# Reading a Binder Interface on a Fungal Phosphatase

The site poses a mixed chemical problem. Part of it is a nonpolar patch of small side chains on the target's helices, edged by a phenylalanine. Beside that lie a tight loop built largely of glycine, alanine and proline, with little side chain to hold, and an arginine carrying a positive charge. A binder has to suit all three at once.

The target is ADP-ribose 1''-phosphate phosphatase from leotiomyceta, a large group of fungi; the sequence used may be only one domain of it. The binder is a minibinder of 63 residues. Every structure and every outcome described here is computed, and none has been measured in a laboratory.

Target sequence: MLALAKHRGNIFAAPDHTVLIHACNTQGKWGAGIAAAFKTAYPNAFAAYRTHCLSGTGPVQTGTCLLIEPCEAGTAPKHWIACLFTSARYGRGRDAPGEILENTRLAVEDLLERLKGAEESGRSVGSLRMCMINSGKFGVPWARTETVLREVEVKEGYRGAVEIWDRQA

Starting binder sequence: SQEEEDERATRGMSLEELPEAVERLHEALMALIAANPGRNAAAAEARKHRYIRRFLELWDEEQ

Predicted complex (target, then binder):
């Protein structure tokens, strides 16, 4: 089962190779809330996310994860960006809460598989940090998402610990 | 220096102004790289990063 540890503070103030995890739509937009901060801080990762959403051979499936290797240039922190596709849309057109929760479970399972692949390729992968996902424009109370996360099954040898970072006390 | 100028400029910018400035710097950097493959773009990258750092400082403080 996935171990969760709560932290208060700035999720972005992380060591190199930290995996920063957030919930994403499949429409190629990071327009509000913490997604807008991700876009501002990681514009190359946003470009990769948008290309993934708009230029693939078919629609991006909810319940999957896009794991983006550190790709910001220069002196920028080397952070992985993990996009959990928990809903196709956001706001009024968002998926039902039950679908968002099921997609969250599936997307986290996909993330763990992709992290295993990255480690097996010899890449540096740090700790996992997740914001309080689904509670903004996706409209799911955090307590429901937390329950689903605690129920994620973790295979032996896979990453099994995630830090939950909350800006508010 | 450019660093000192950027620190002064960003100190006066708001949480709304900084994302637009970062976007302009990022677009300029991408255009520079596209026009001059293999050229050193480190200064433009550093400048963009200084603006991003200021945005994240304000984002953390004002929320």
């Amino acid at each position: 089962m996935l171990a969760l540890a709560k932290h208060r503070g700035n999720i972005f103030a992380a060591p190199d190779h930290t995996v920063l995890i957030h919930a994403c739509n499949t429409q190629g937009k990071w327009g509000a809330g913490i997604a807008a901060a991700f876009k501002t801080a990681y514009p190359n990762a946003f470009a990769a996310y948008r290309t993934h959403c708009l230029s693939g051979t078919g629609p991006v499936q909810t319940g999957t994860c896009l794991l983006i290797e550190p790709c910001e240039a220069g002196t920028a922190p080397k952070h992985w960006i993990a996009c959990l596709f928990t809903s196709a849309r956001y706001g009024r057109g968002r998926d039902a809460p039950g679908e968002i929760l099921e997609n969250t479970r599936l997307a986290v399972e996909d993330l763990l598989e992709r992290l295993k692949g990255a480690e097996e390729s010899g890449r540096s992968v740090g700790s996992l940090r997740m914001c309080m996902i689904n509670s903004g424009k996706f409209g799911v109370p955090w307590a429901r998402t937390e329950t689903v996360l605690r129920e994620v099954e973790v295979k032996e040898g896979y990453r099994g610990a995630v830090e939950i970072w909350d800006r508010q006390a | 220096s450019q660093e000192e100028e950027d620190e002064r400029a960003t100190r006066g910018m708001s949480l709304e102004e900084l994302p637009e400035a970062v976007e302009r710097l990022h677009e300029a950097l991408m255009a520079l790289i596209a026009a001059n493959p293999g050229r050193n773009a480190a200064a433009a990258e550093a400048r963009k990063h200084r603006y991003i750092r200021r945005f994240l400082e304000l984002w953390d403080e004002e929320q």

In the starting model, two binder helices supply most of the contacts. From helix 2, Val22 meets the target's Thr40 and His26 meets Pro43. From helix 3, Glu45 and His49 face the target's loop from Ala73 to Pro77, while Ile52, Phe55, Leu56 and Trp59 cover the nonpolar patch. Asp60 touches Asn10, and Gln63, at the chain's end, reaches Arg167. Each trial is made on the best design so far, called the template, and compared with it.

## Along helix 3

What happens when Pro19Ala on helix 2 and His49Gly on helix 3 are made together?

The pair ranks about level with the template, which stays as it is. Position 19 lies at the edge of the interface, only grazing the target's Thr40 before and after. His49 rests against Ala76 and Pro77, and Gly49, with no side chain, holds no lasting contact. The lost contacts may matter little, but the pairing could also hide opposing effects.

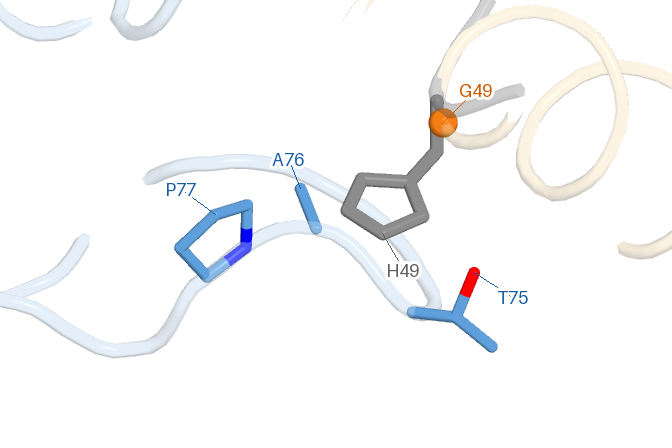
Close-up of His49Gly near the target's Thr75, Ala76 and Pro77, with the old side chain in gray, the new one in orange and the target's residues in blue. Dashes in these pictures mark polar contacts in a single prediction; some don't hold up in repeat predictions, and the text doesn't count them.

Can a polar side chain replace the aromatic ring in Phe55Gln?

This substitution is a poorer predicted binder, so Phe55 stays. In the template, its ring lies against the target's Ala37 and Thr40, in the middle of helix 3's contact face. The model gives Gln55 no dependable placement. A likely reason is that a polar amide suits this largely nonpolar spot less well than a ring does.

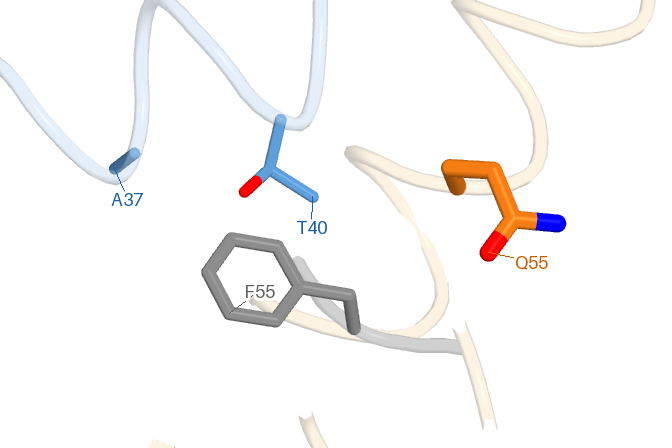
Close-up of Phe55Gln near the target's Ala37 and Thr40, with the variant laid onto the earlier design's pose.

Does a longer acid serve as well near the end of helix 3, in Asp60Glu?

The calculation places it about even with the template, and Asp60 is kept. Both acids touch the target's Asn10. Elsewhere, Glu45 loses its hydrogen bond to the backbone of Gly74, and His49 loses Pro77. The similar ranking probably reflects the unchanged negative charge at position 60.

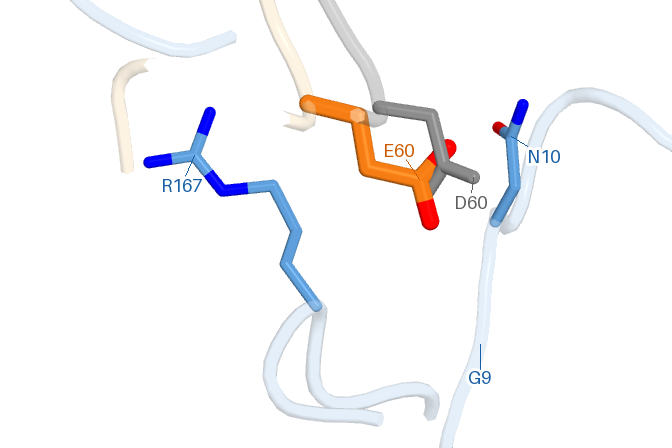
Close-up of Asp60Glu near the target's Gly9, Asn10 and Arg167.

What if two neighbors on the contact face both become leucine, through Ile52Leu and Phe55Leu?

The double substitution is expected to be a weaker binder, and neither change is carried forward. Ile52 sits against the target's Ala41, and Phe55 against Ala37 and Thr40. Neither leucine is placed reliably. Losing the aromatic ring may contribute, but this trial cannot divide the blame between the two positions.

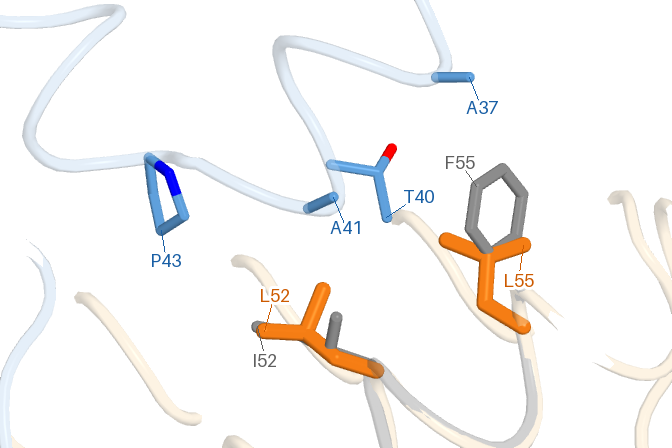
Close-up of Ile52Leu and Phe55Leu near the target's Ala37, Thr40, Ala41 and Pro43, with the variant laid onto the earlier design's pose.

How does the loop-facing position respond to His49Gln?

This substitution is strongly favored by the calculation, and it becomes part of the template. Gln49 keeps the contact with the target's Ala76 but gives up Pro77. Around it, Lys48 gains Pro43 and Trp59 gains Asn10, while Glu45 loses its hydrogen bond to the backbone of Gly74 and Gln63 loses its hydrogen bond to Arg167. With gains and losses on both sides, the contacts do not explain so large an improvement.

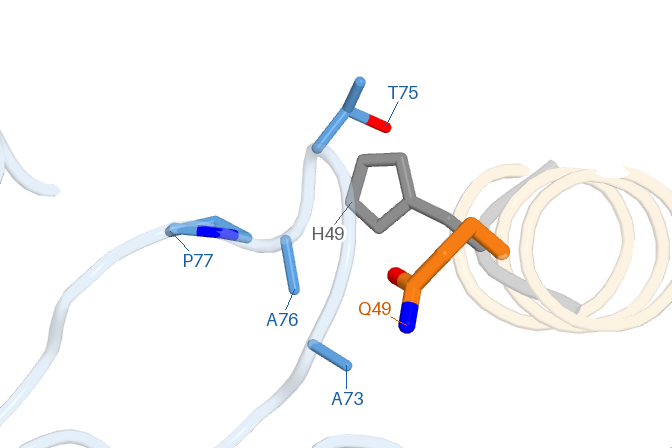
Close-up of His49Gln near the target's Ala73, Thr75, Ala76 and Pro77.

## From helix 2 to the chain's end

Would a purely nonpolar side chain do on helix 2, as in His26Ile?

It is predicted to bind far more weakly, and His26 remains. His26 lies against the target's Pro43, whereas Ile26 has no trustworthy position in the model. Isoleucine lacks histidine's polar, aromatic ring, which may be what this spot needs.

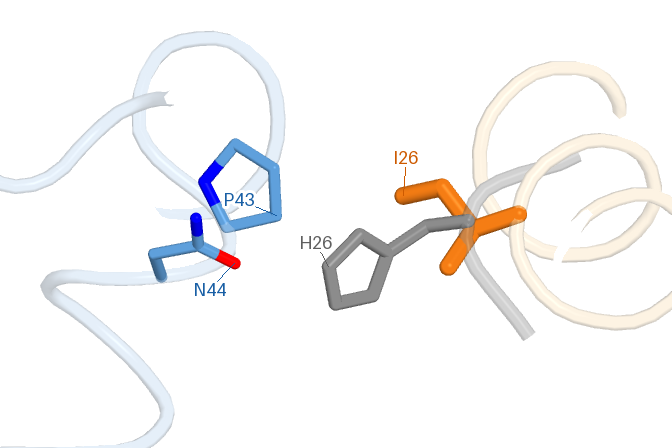
Close-up of His26Ile near the target's Pro43 and Asn44.

What does Phe55Leu do when it is made alone?

It ranks far worse than the template, so phenylalanine stays. The ring's contacts with the target's Ala37 and Thr40 give way to a leucine that the model cannot place with confidence. Leucine is nonpolar too, so greasiness alone seems not to be enough; the larger, aromatic side chain probably fills the spot better.

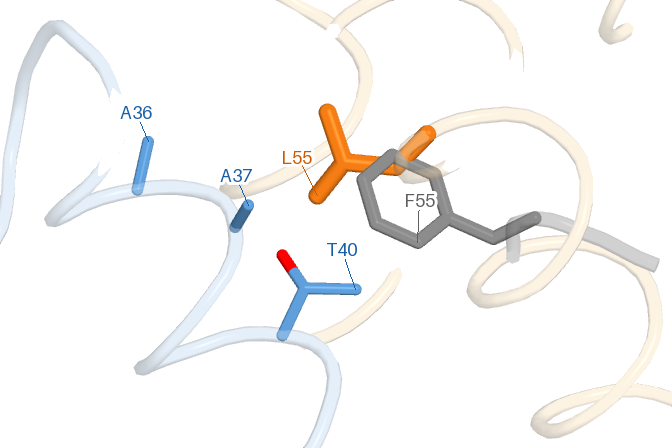
Close-up of Phe55Leu near the target's Ala36, Ala37 and Thr40.

Is the acid facing the glycine-containing loop replaceable, as in Glu45Ile?

The calculation disfavors this substitution by a wide margin, and Glu45 is retained. On the current template, Glu45 touches the target's Ala73 from near the start of helix 3. Ile45 has no reliable placement. The loss of charge and polarity beside this loop is a plausible cause.

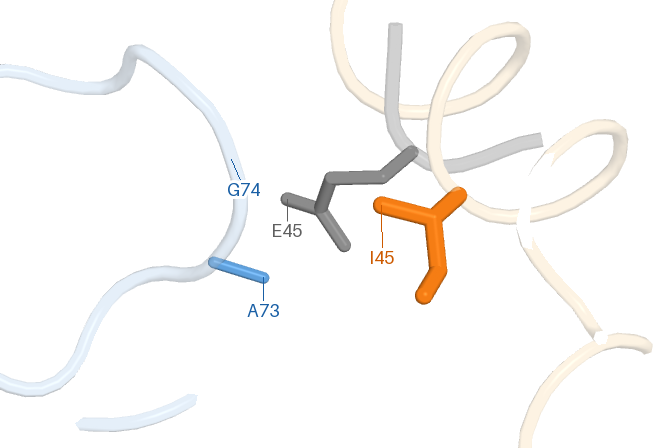
Close-up of Glu45Ile near the target's Ala73 and Gly74.

Can a smaller ring stand in for the indole, through Trp59His?

The variant is a much poorer predicted binder, and Trp59 stays. That one side chain touches Asn10, Phe12, Ile34, Ala37 and Arg167 of the target, while His59 only brushes Ile34. Histidine is probably too small and too polar to cover the same ground.

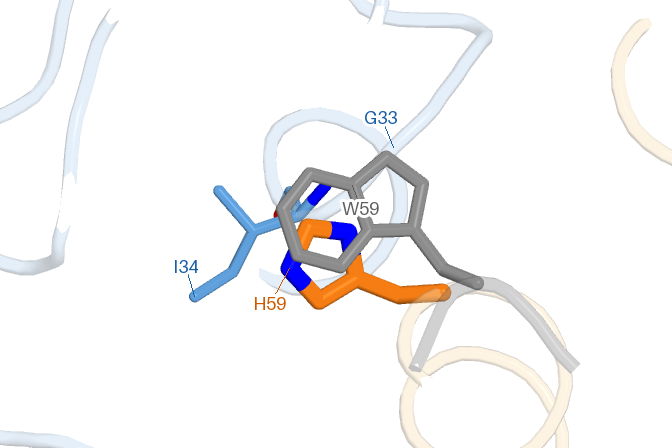
Close-up of Trp59His near the target's Gly33 and Ile34, with the old binder laid onto the new pose.

Does the last residue tolerate a shorter amide, in Gln63Asn?

It ranks worse, and the template is unchanged. Gln63 rests against the target's Arg167, but Asn63 makes only slight contact there. Asparagine carries the same amide on a shorter side chain, so reduced reach is the likely explanation.

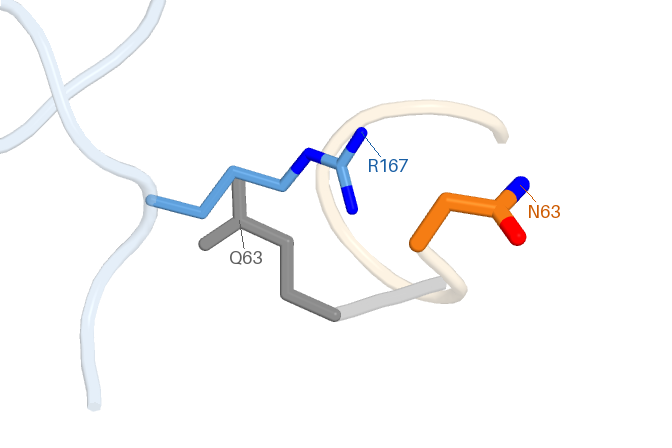
Close-up of Gln63Asn near the target's Arg167, with the old binder laid onto the new pose.

What does polarity do at the helix 2 contact, in Val22Asn?

The model expects a far weaker binder, and Val22 is kept. Val22 packs against the target's Thr40, and Asn22 finds no dependable position. Replacing a nonpolar side chain with a polar one probably costs favorable packing.

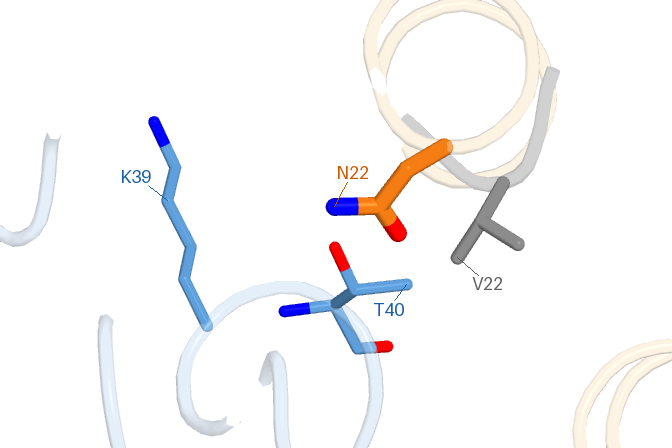
Close-up of Val22Asn near the target's Lys39 and Thr40, with the variant laid onto the earlier design's pose.

## Around the glycine-containing loop and beyond

Could a large aromatic work beside the loop, in Glu45Phe?

It is far less favorable in the calculation, and Glu45 stays. The acid's contact with the target's Ala73 is replaced by a ring whose placement cannot be trusted. As with isoleucine, the acid's charge and polarity are gone, which may be the shared fault.

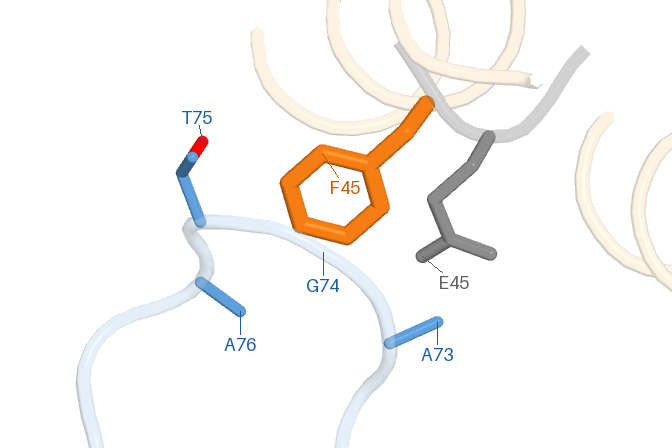
Close-up of Glu45Phe near the target's Ala73, Gly74, Thr75 and Ala76.

What if the acid is shortened instead, with Glu45Asp made alongside Pro19Ala?

Together they are predicted to make a far stronger binder, and both enter the template. Asp45 now touches the target's Gly74 and hydrogen-bonds to Thr75, both to its backbone and to its side chain. Ala19 only skims Thr40, which Pro19 had packed against. His26 gains a hydrogen bond to Asn44, and Asp60 gains contact and a salt bridge with Arg167. In exchange, Lys48 loses Pro43, and Trp59 loses Asn10 and Arg167. The new polar contacts may help, but the pair is untested as singles on this template, so neither substitution earns the credit alone.

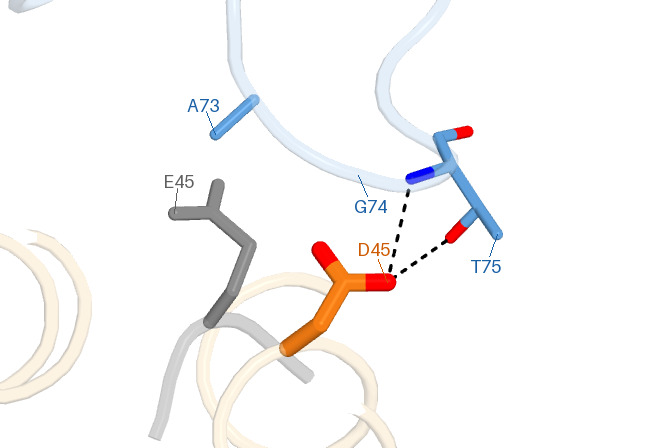
Close-up of Glu45Asp near the target's Ala73, Gly74 and Thr75.

Does the loop before helix 3 matter, as tested by Pro37Ala?

The substitution is a poorer predicted binder, and Pro37 remains. Neither side chain has a lasting contact with the target, so contacts do not explain the drop. Proline restricts the backbone more than alanine does, so a less rigid loop is one possible cause.

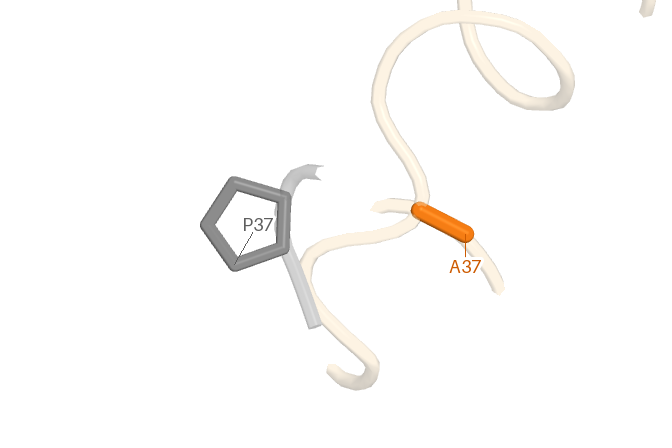
Close-up of Pro37Ala, with the old binder laid onto the new pose and no target residue close enough to be drawn.

What follows from swapping an acid for a nonpolar side chain in Glu61Leu?

The ranking hardly moves, and Glu61 stays in the template. Although position 61 is on helix 3, it holds no steady contact with the target in either version. That fits a position with little direct part in binding.

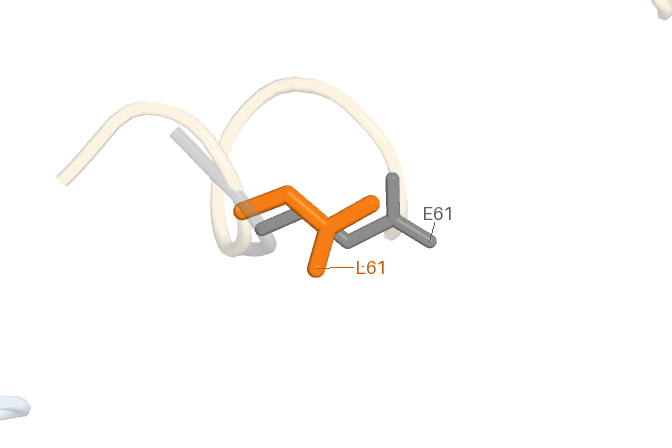
Close-up of Glu61Leu, with no target residue close enough to be drawn.

Can two acids be added away from the target, through Asn40Glu and Ala43Glu?

The double substitution ranks far worse, and neither is kept. Position 40 is in the loop and position 43 is on helix 3, and neither touches the target steadily before or after. The contacts leave the result unexplained; extra negative charge on an already acidic binder may be unhelpful, but the trial does not separate the two.

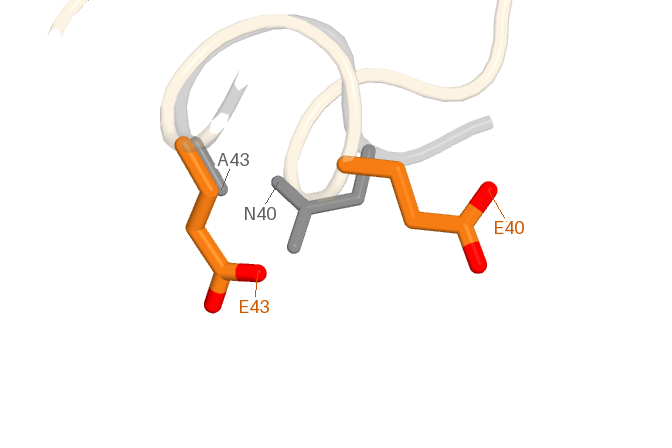
Close-up of Asn40Glu and Ala43Glu, with no target residue close enough to be drawn.

What happens when amides replace both an acid and a nonpolar contact, in Asp45Gln and Leu56Asn?

This pair is heavily disfavored by the calculation, and the template keeps Asp45 and Leu56. Asp45 holds Gly74 and Thr75 of the target, while Leu56 packs against Phe12 and Ala41. Neither replacement is placed reliably. Losing the acid's charge and putting a polar group on the nonpolar patch could each hurt, and their shares are unknown.

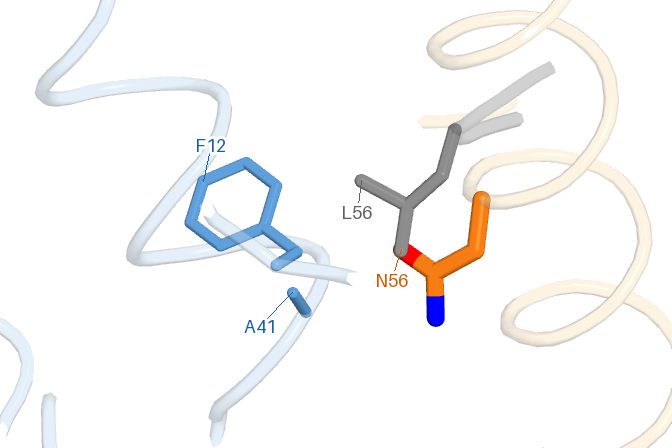
Close-up of Leu56Asn near the target's Phe12 and Ala41.

## The whole interface

The best design overall carries Pro19Ala, Glu45Asp and His49Gln, and is predicted to bind far better than the starting binder.

Final binder sequence: SQEEEDERATRGMSLEELAEAVERLHEALMALIAANPGRNAAAADARKQRYIRRFLELWDEEQ

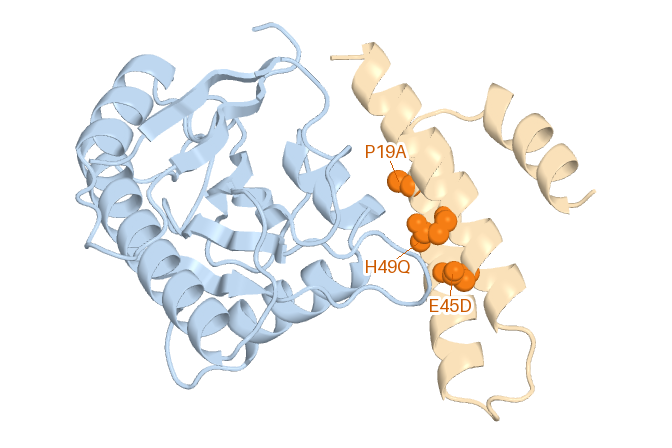
The whole final complex, with the target in pale blue, the binder in pale orange and the side chains that differ from the start as orange spheres.

## What this target wants from a binder

The predictions favor a broad nonpolar and aromatic surface over the target's helical patch. Phe55 should stay aromatic, since both glutamine and leucine fare worse there, and Trp59 should keep its large ring. Val22 is best left nonpolar. Ile52 and Leu56 pack well in the model, but their replacements were tried only in pairs, so their separate value is less certain.

Beside the glycine-containing loop, position 45 favors an acid. Isoleucine and phenylalanine both rank far worse, and glutamine fails in a pair. Aspartate looks better than glutamate, though it arrived with Pro19Ala. Glutamine is the favored choice at position 49, for reasons the contacts do not settle.

At the edges, the calculation prefers His26 to isoleucine and the longer Gln63 to asparagine near Arg167. An acid at position 60 suits that arginine's positive charge, and aspartate and glutamate ranked alike there in the starting design. Away from the contacts, Pro37 is worth keeping, added acids at positions 40 and 43 together are best avoided, and position 61 appears tolerant.